R60 is the most distinctive residue of this site: a positive charge on a strand of the target, close to the nonpolar side chains of V8, I62 and V64. Around this patch run loops that carry two acids, D36 and D44, and the proline-rich stretch P46-V47-P48. The target is the thiamine biosynthesis protein ThiS from Archaea, possibly one domain of it. The binder is an 81-residue minibinder that meets this surface with its second and third helices. At the start, its D41 forms a salt bridge with R60, its Y45 and F48 lie against the nonpolar strand residues, and its F61 and V62 rest on I39. Every structure here, and every gain, loss or absence of change, is a computed estimate and not a measurement.

Target sequence: MRVLVGLVPERTEREVVLPDRATGLELLRVLGRAPDVHILTRGDTPVPLDTPLEDGERVRVISVVSGGLA

Starting binder sequence: SNWSSLSDEELIEKLKEVHRQIIKNTPKRKMSEEEKKELKDEIIYELFKEAKKRGVSARRFVRVMEKLLKELFKEVDEEFN

Structure prediction before any mutation:
């Protein structure tokens, strides 16, 4: 499946190919990002990382560690 | 000053207080939907910076924000409309 991922604070967008029934954990694994320092949102709603993703959906990954805003 | 021993309810109240200060310190004006989205992202970072400074792990912060963030974002929408 494919998801459209907004990256914060980078302000970039990527299409990411995932296995079927992938969750936010798999998404972060593909992005090379540690799960305990990222927030996954679906619109204005943060979602648990073990939430199944849907094909073609748009999500945002927000980094809460270094490399963010000063 | 250390928040690591607070209950989740107490931590939520501390985070709400920081959010209120951020809103009060933001100049009031009408914002576009994109500007509000950017402010919402910045609020998450500011809340996490404070929580981390106070000894709250990122994992605990994320768990607590699952319960709180929708309410905080609604307030942004109301204050800058």
């Amino acid at each position: 499946m494919r998801v459209l991922v907004g990256l914060v604070p980078e302000r970039t967008e990527r299409e990411v190919v995932l296995p079927d029934r992938a969750t936010g954990l798999e998404l972060l694994r593909v992005l090379g990002r540690a799960p305990d320092v990222h927030i996954l949102t679906r619109g204005d709603t943060p979602v648990p990382l073990d939430t199944p993703l849907e094909d073609g959906e748009r999500v945002r990954v927000i980094s809460v560690v270094s490399g963010g805003l000063a | 000053s250390n928040w690591s021993s607070l209950s989740d309810e107490e931590l939520i109240e501390k985070l709400k207080e920081v959010h209120r200060q951020i809103i009060k310190n933001t100049p009031k004006r009408k914002m576009s939907e994109e500007e509000k989205k950017e402010l919402k992202d910045e609020i998450i970072y500011e809340l996490f910076k404070e929580a981390k400074k106070r000894g709250v792990s990122a994992r605990r912060f994320v768990r607590v924000m699952e319960k709180l963030l929708k309410e905080l974002f609604k307030e942004v929408d109301e204050e800058f409309n």

Each variant below is compared with the current lead, which at first is the starting design.

### L69->R

When introduced into this binder, L69->R is predicted to improve binding to the target, and it becomes the current lead. Position 69 is on helix 3, where the leucine rests against P46 of the target. The arginine keeps that contact and adds T45, both by packing and through a hydrogen bond. Elsewhere, the binder's K49 now packs on V64, while its Y45 loses the target's own L69. A plausible reason for the gain is that a long polar side chain can use T45 in a way leucine cannot.

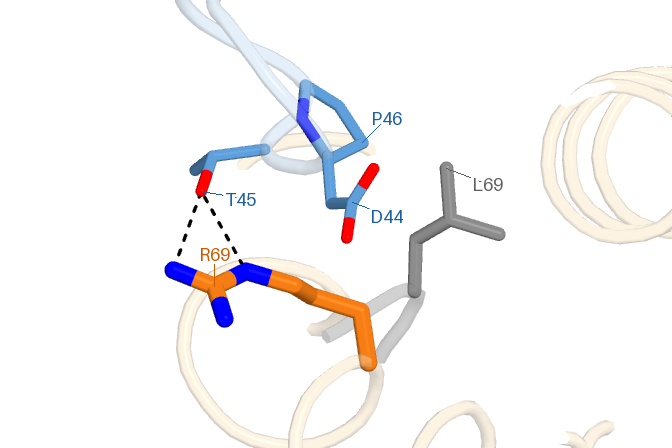
Close-up of L69->R near D44, T45 and P46 of the target, with the old side chain in gray, the new one in orange and the target's residues in blue. Only one of the repeated predictions is pictured each time, with dashes for its possible hydrogen bonds; some don't hold up in repeat predictions, and the text doesn't count them.

### V62->M

Our model estimates that V62->M greatly diminishes binding, so the L69->R design stays in the lead. V62, on helix 3, lies against P46, V47 and P48 of the target. The methionine variant yields no pose reliable enough to read contacts from. Methionine is also nonpolar, so the likelier problem is its greater size in a place that valine fills well.

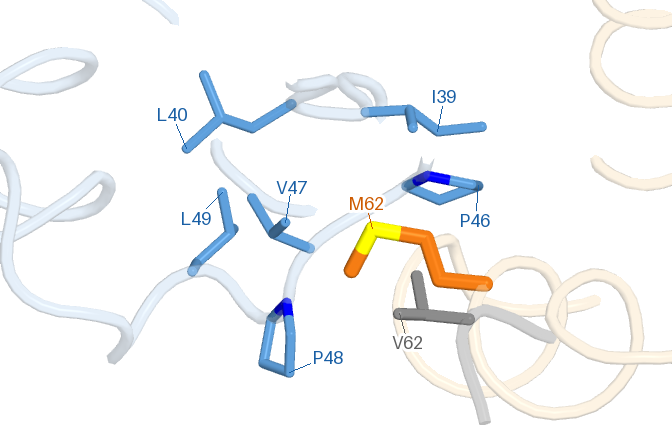
Close-up of V62->M with I39, P46, V47 and P48 of the target.

### K49->V

Evaluated next is K49->V. This binder is predicted to bind far more weakly than the current lead, and the mutation is dropped. On helix 2, K49 packs on V64 of the target. Valine might seem a natural partner for another valine, yet the model cannot place this variant with confidence. Perhaps the shorter side chain gives up reach that the lysine has, but no contacts are available to test this.

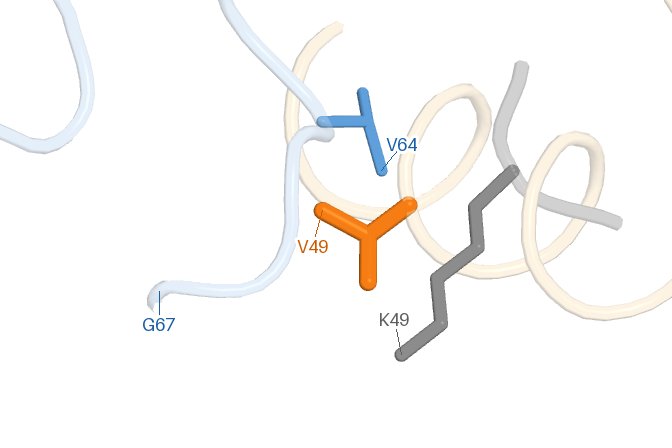
Close-up of K49->V with V64 and G67 of the target.

### K40->N

K40->N is likely a severe setback, by the model's estimate, and is not kept. K40 sits on helix 2 and forms a salt bridge with D44 of the target. Asparagine is shorter and carries no charge, so it cannot replace that bridge. This probably contributes to the loss, although the variant's own pose is too uncertain to show what happens around D44.

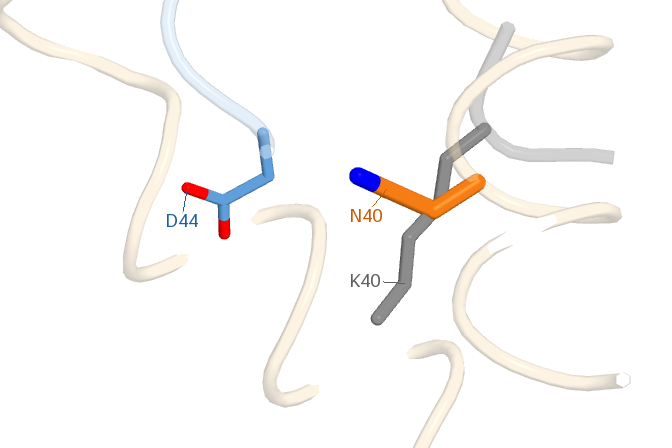
Close-up of K40->N with D44 of the target.

### K37->E

Carrying K37->E, the binder is expected to attach to the target more firmly, and the mutation joins L69->R in the current lead. K37, on helix 2, places its positive charge close to R60, which is also positive. The glutamate has no lasting contact with the target. The gain therefore seems to come less from a new contact than from the removal of a repulsion.

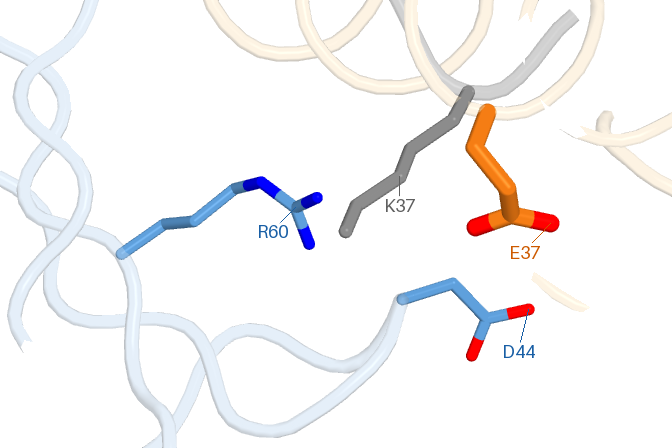
Close-up of K37->E with D44 and R60 of the target.

### K52->R

The variant K52->R is predicted to weaken affinity for the target, and the current lead is unchanged. K52 is on helix 2, packed against V37 of the target. The arginine keeps the positive charge and makes a hydrogen bond to the backbone of D36, but the packing on V37 is gone. The contacts thus show an exchange, and they do not settle why the balance is unfavorable.

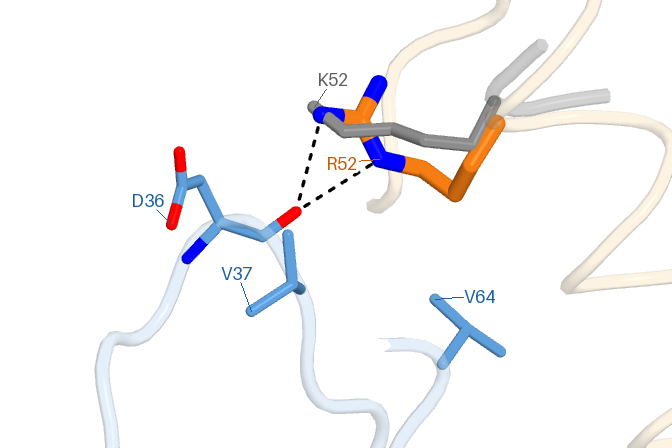
Close-up of K52->R with D36, V37 and V64 of the target.

### E38->Q

When introduced into this binder, E38->Q is predicted to impair binding to the target, and it is set aside. On helix 2, E38 forms a salt bridge with R11 of the target. Glutamine is nearly the same size but neutral, and it retains only a marginal contact with R11. The loss of the charge pair is the simplest explanation.

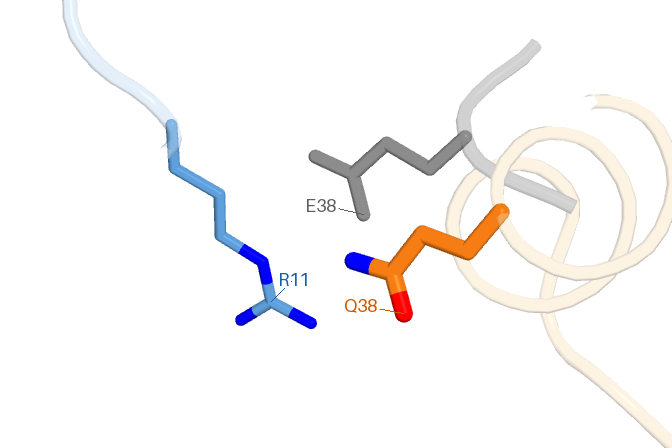
Close-up of E38->Q with R11 of the target.

### V62->S

Our model estimates that V62->S greatly diminishes binding, and the lead stands. In the current lead, V62 packs on I39 as well as P46, V47 and P48. Serine, smaller and polar, only grazes I39, P46 and V47 and no longer reaches P48. The binder's Y45 also loses its contact with S63. A small polar group probably fills this nonpolar surface poorly.

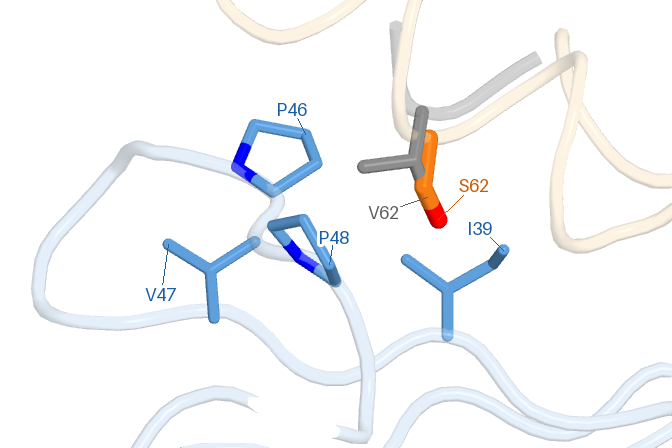
Close-up of V62->S with I39, P46, V47 and P48 of the target.

### E38->L

Evaluated at the same helix 2 position as the glutamine variant is E38->L. This binder is predicted to bind more weakly than the current lead, and the glutamate remains. Leucine makes only slight contact with R11, and V62 of the binder loses its packing on I39. Neither a neutral polar side chain nor a nonpolar one replaces the salt bridge, which suggests that the negative charge is what matters opposite R11.

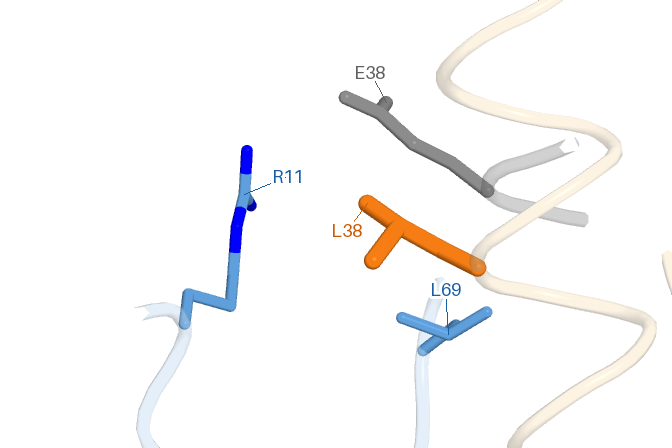
Close-up of E38->L with R11 and L69 of the target.

### F48->L

F48->L is likely a severe setback, as modelled, and is not carried forward. F48, on helix 2, packs on V37, H38, I39 and V64 of the target. Leucine is nonpolar too, but it is smaller and has no aromatic ring. The variant has no trustworthy pose, so the inference that the ring's bulk is needed rests on the contacts of the phenylalanine alone.

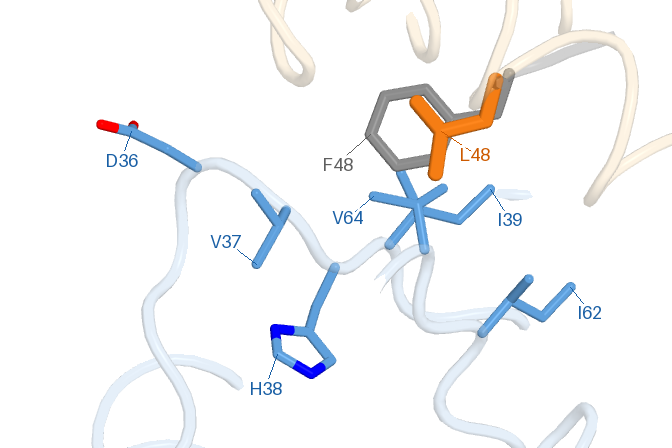
Close-up of F48->L with V37, H38, I39 and V64 of the target.

### F48->Y

Carrying F48->Y, the binder is expected to attach to the target far less firmly, and F48 is retained. Tyrosine keeps the aromatic ring and adds a hydroxyl group. Again the model settles on no dependable placement. Since the ring is still present, the added polar group is the likely difficulty among V37, I39 and V64.

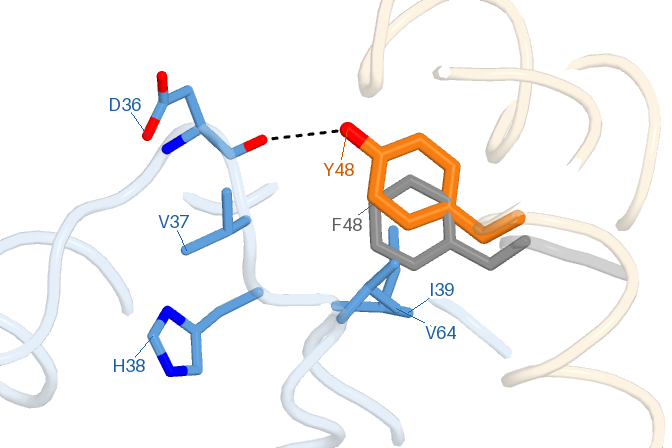
Close-up of F48->Y with V37, H38, I39 and V64 of the target.

### F61->L

The variant F61->L is predicted to weaken affinity for the target severely, and the current lead does not change. F61 is on helix 3 and packs on I39 of the target. Leucine preserves the nonpolar character but not the broad ring, which may leave I39 less well covered. The pose is too uncertain to confirm this.

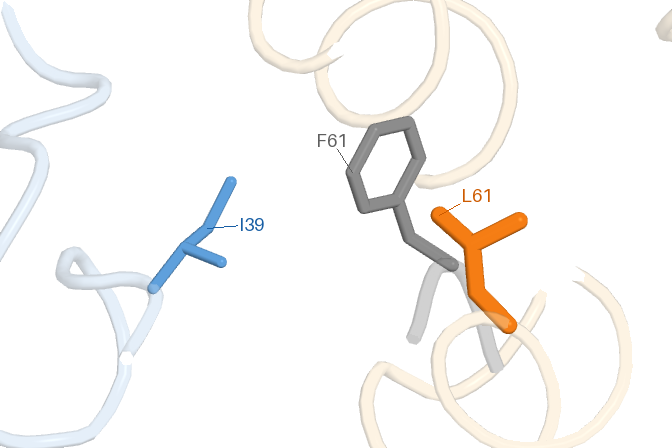
Close-up of F61->L with I39 of the target.

### E66->R

When introduced into this binder, E66->R is predicted to improve binding to the target, and it enters the current lead. On helix 3, E66 has only a faint contact with T45. The arginine makes a hydrogen bond to the backbone of P46 and packs on P48. Elsewhere in the binder, K52 gains a salt bridge with D36, and A58 packs on that same residue. The longer side chain probably helps by reaching the proline-rich loop.

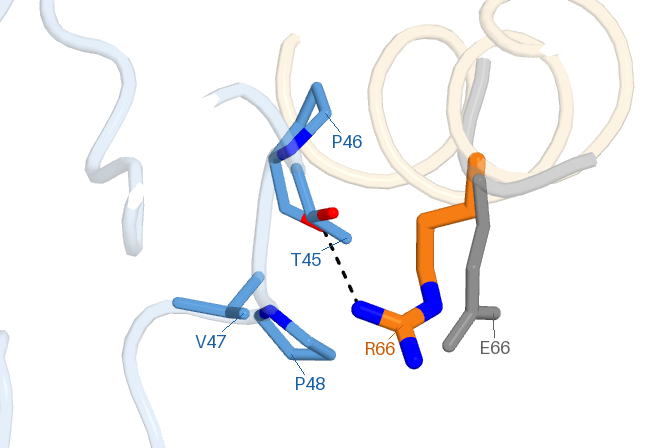
Close-up of E66->R with T45, P46, V47 and P48 of the target.

### F48->K

Our model estimates that F48->K greatly diminishes binding, and the mutation is rejected. Lysine replaces the ring that covers V37, H38, I39 and V64 with a flexible, charged chain, and no reliable pose results. A positive charge is likely to be poorly accommodated on so nonpolar a surface.

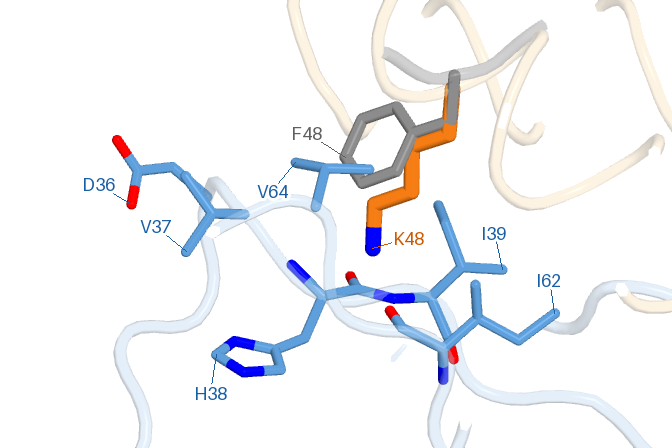
Close-up of F48->K, laid onto the earlier design's pose, with V37, H38, I39 and V64 of the target.

### F73->Y

Evaluated on helix 3 is F73->Y. This binder is predicted to bind far more weakly than the current lead, so F73 stays. The phenylalanine packs on D44 of the target. The tyrosine maintains that packing and even adds a hydrogen bond to the backbone of D44. The contacts alone would suggest a gain, and they do not explain the loss.

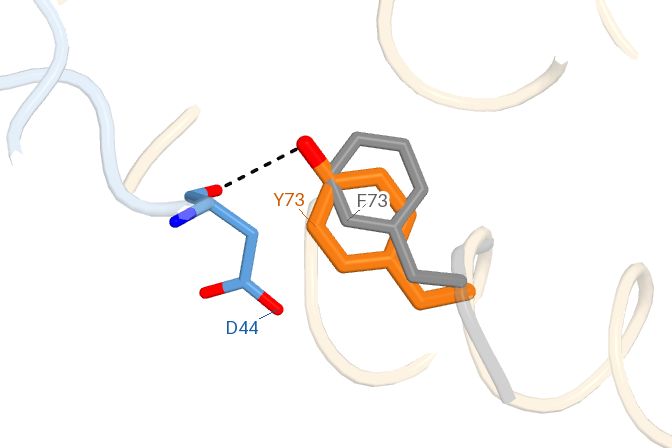
Close-up of F73->Y with D44 of the target.

### L68->I

L68->I is likely an improvement, according to the model, and it is added to the current lead. Position 68, on helix 3, has no lasting contact with the target as either leucine or isoleucine. The one change seen at the interface is that the neighboring R66 now packs on P46. Any benefit must be indirect, and its cause remains open.

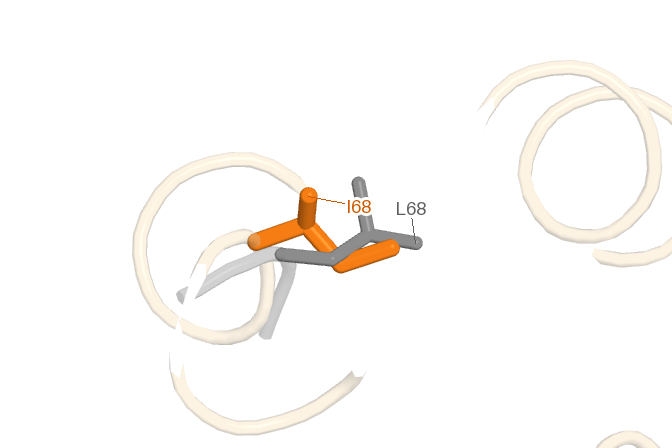
Close-up of L68->I, where no target residue is close enough to be drawn.

### D41->E

Carrying D41->E, the binder is expected to attach to the target more firmly, and the mutation is kept. D41, on helix 2, packs on V8 and forms a salt bridge with R60. Glutamate has the same charge and a longer side chain. It preserves both interactions and also packs on R60, which may account for the gain. Other contacts shift: K52 now packs on V64 but loses its salt bridge with D36, and Y45 loses S63.

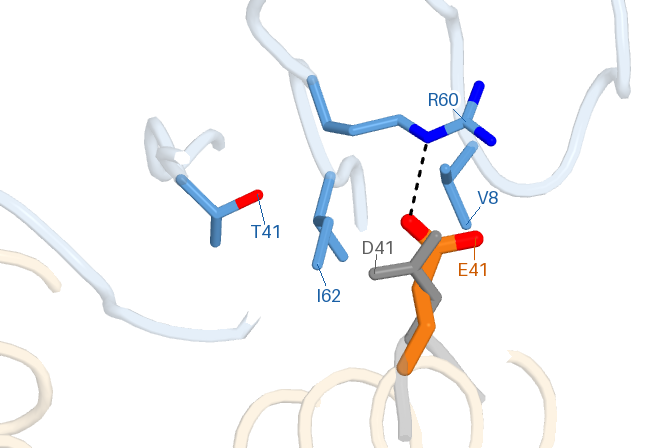
Close-up of D41->E with V8, T41, R60 and I62 of the target.

### The final design

The overall best is this last variant, which combines L69->R, K37->E, E66->R, L68->I and D41->E. It is predicted to bind far better than the starting design, with a confidently modelled interface.

Final binder sequence: SNWSSLSDEELIEKLKEVHRQIIKNTPKRKMSEEEKEELKEEIIYELFKEAKKRGVSARRFVRVMRKIRKELFKEVDEEFN

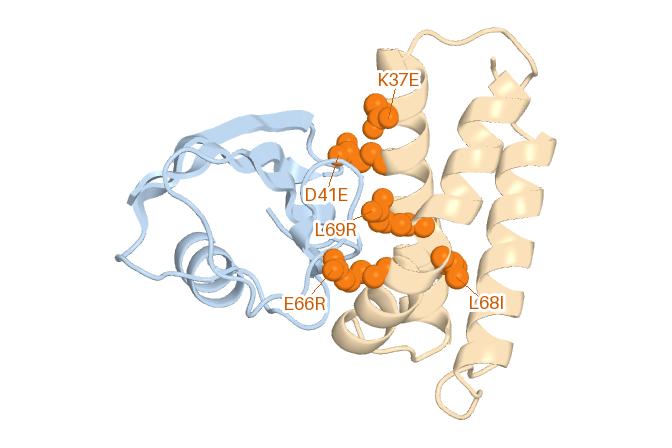
The whole final complex, with the target in pale blue, the binder in pale orange and the side chains that differ from the start as orange spheres.

### What this target wants from a binder

The predictions favor a nonpolar core with charged residues around it. At the core, position 48 calls for phenylalanine: leucine, tyrosine and lysine all fare far worse against V37, H38, I39 and V64. Position 61 favors phenylalanine over leucine on I39, and position 62 favors valine over both the larger methionine and the small, polar serine. F73 should also stay, since even the closely related tyrosine is strongly disfavored. I44 and Y45 contribute nonpolar contacts in the final model, but no substitution tests them.

Around this core, charge should complement the target. An acid at position 41 suits R60, with glutamate preferred to aspartate, and an acid at 38 suits R11. Lysine is favored at 40, near D44, as well as at 49 and 52, where valine and arginine respectively do worse. Arginine at 66 and 69 serves the loop from D44 to P48, and in the final model R69 also forms a salt bridge with D44. At 37, glutamate is preferred to lysine, though it ends up near the like-charged D44, so other side chains there merit a trial. The preference for isoleucine at 68 has no explanation in the contacts.

What to avoid, then, is polar or charged groups in the nonpolar core, loss of the aromatic rings, and positive charge placed beside R60 without a partner. A new hydrogen bond is no guarantee either: K52->R and F73->Y each gain one and are still predicted to bind less well.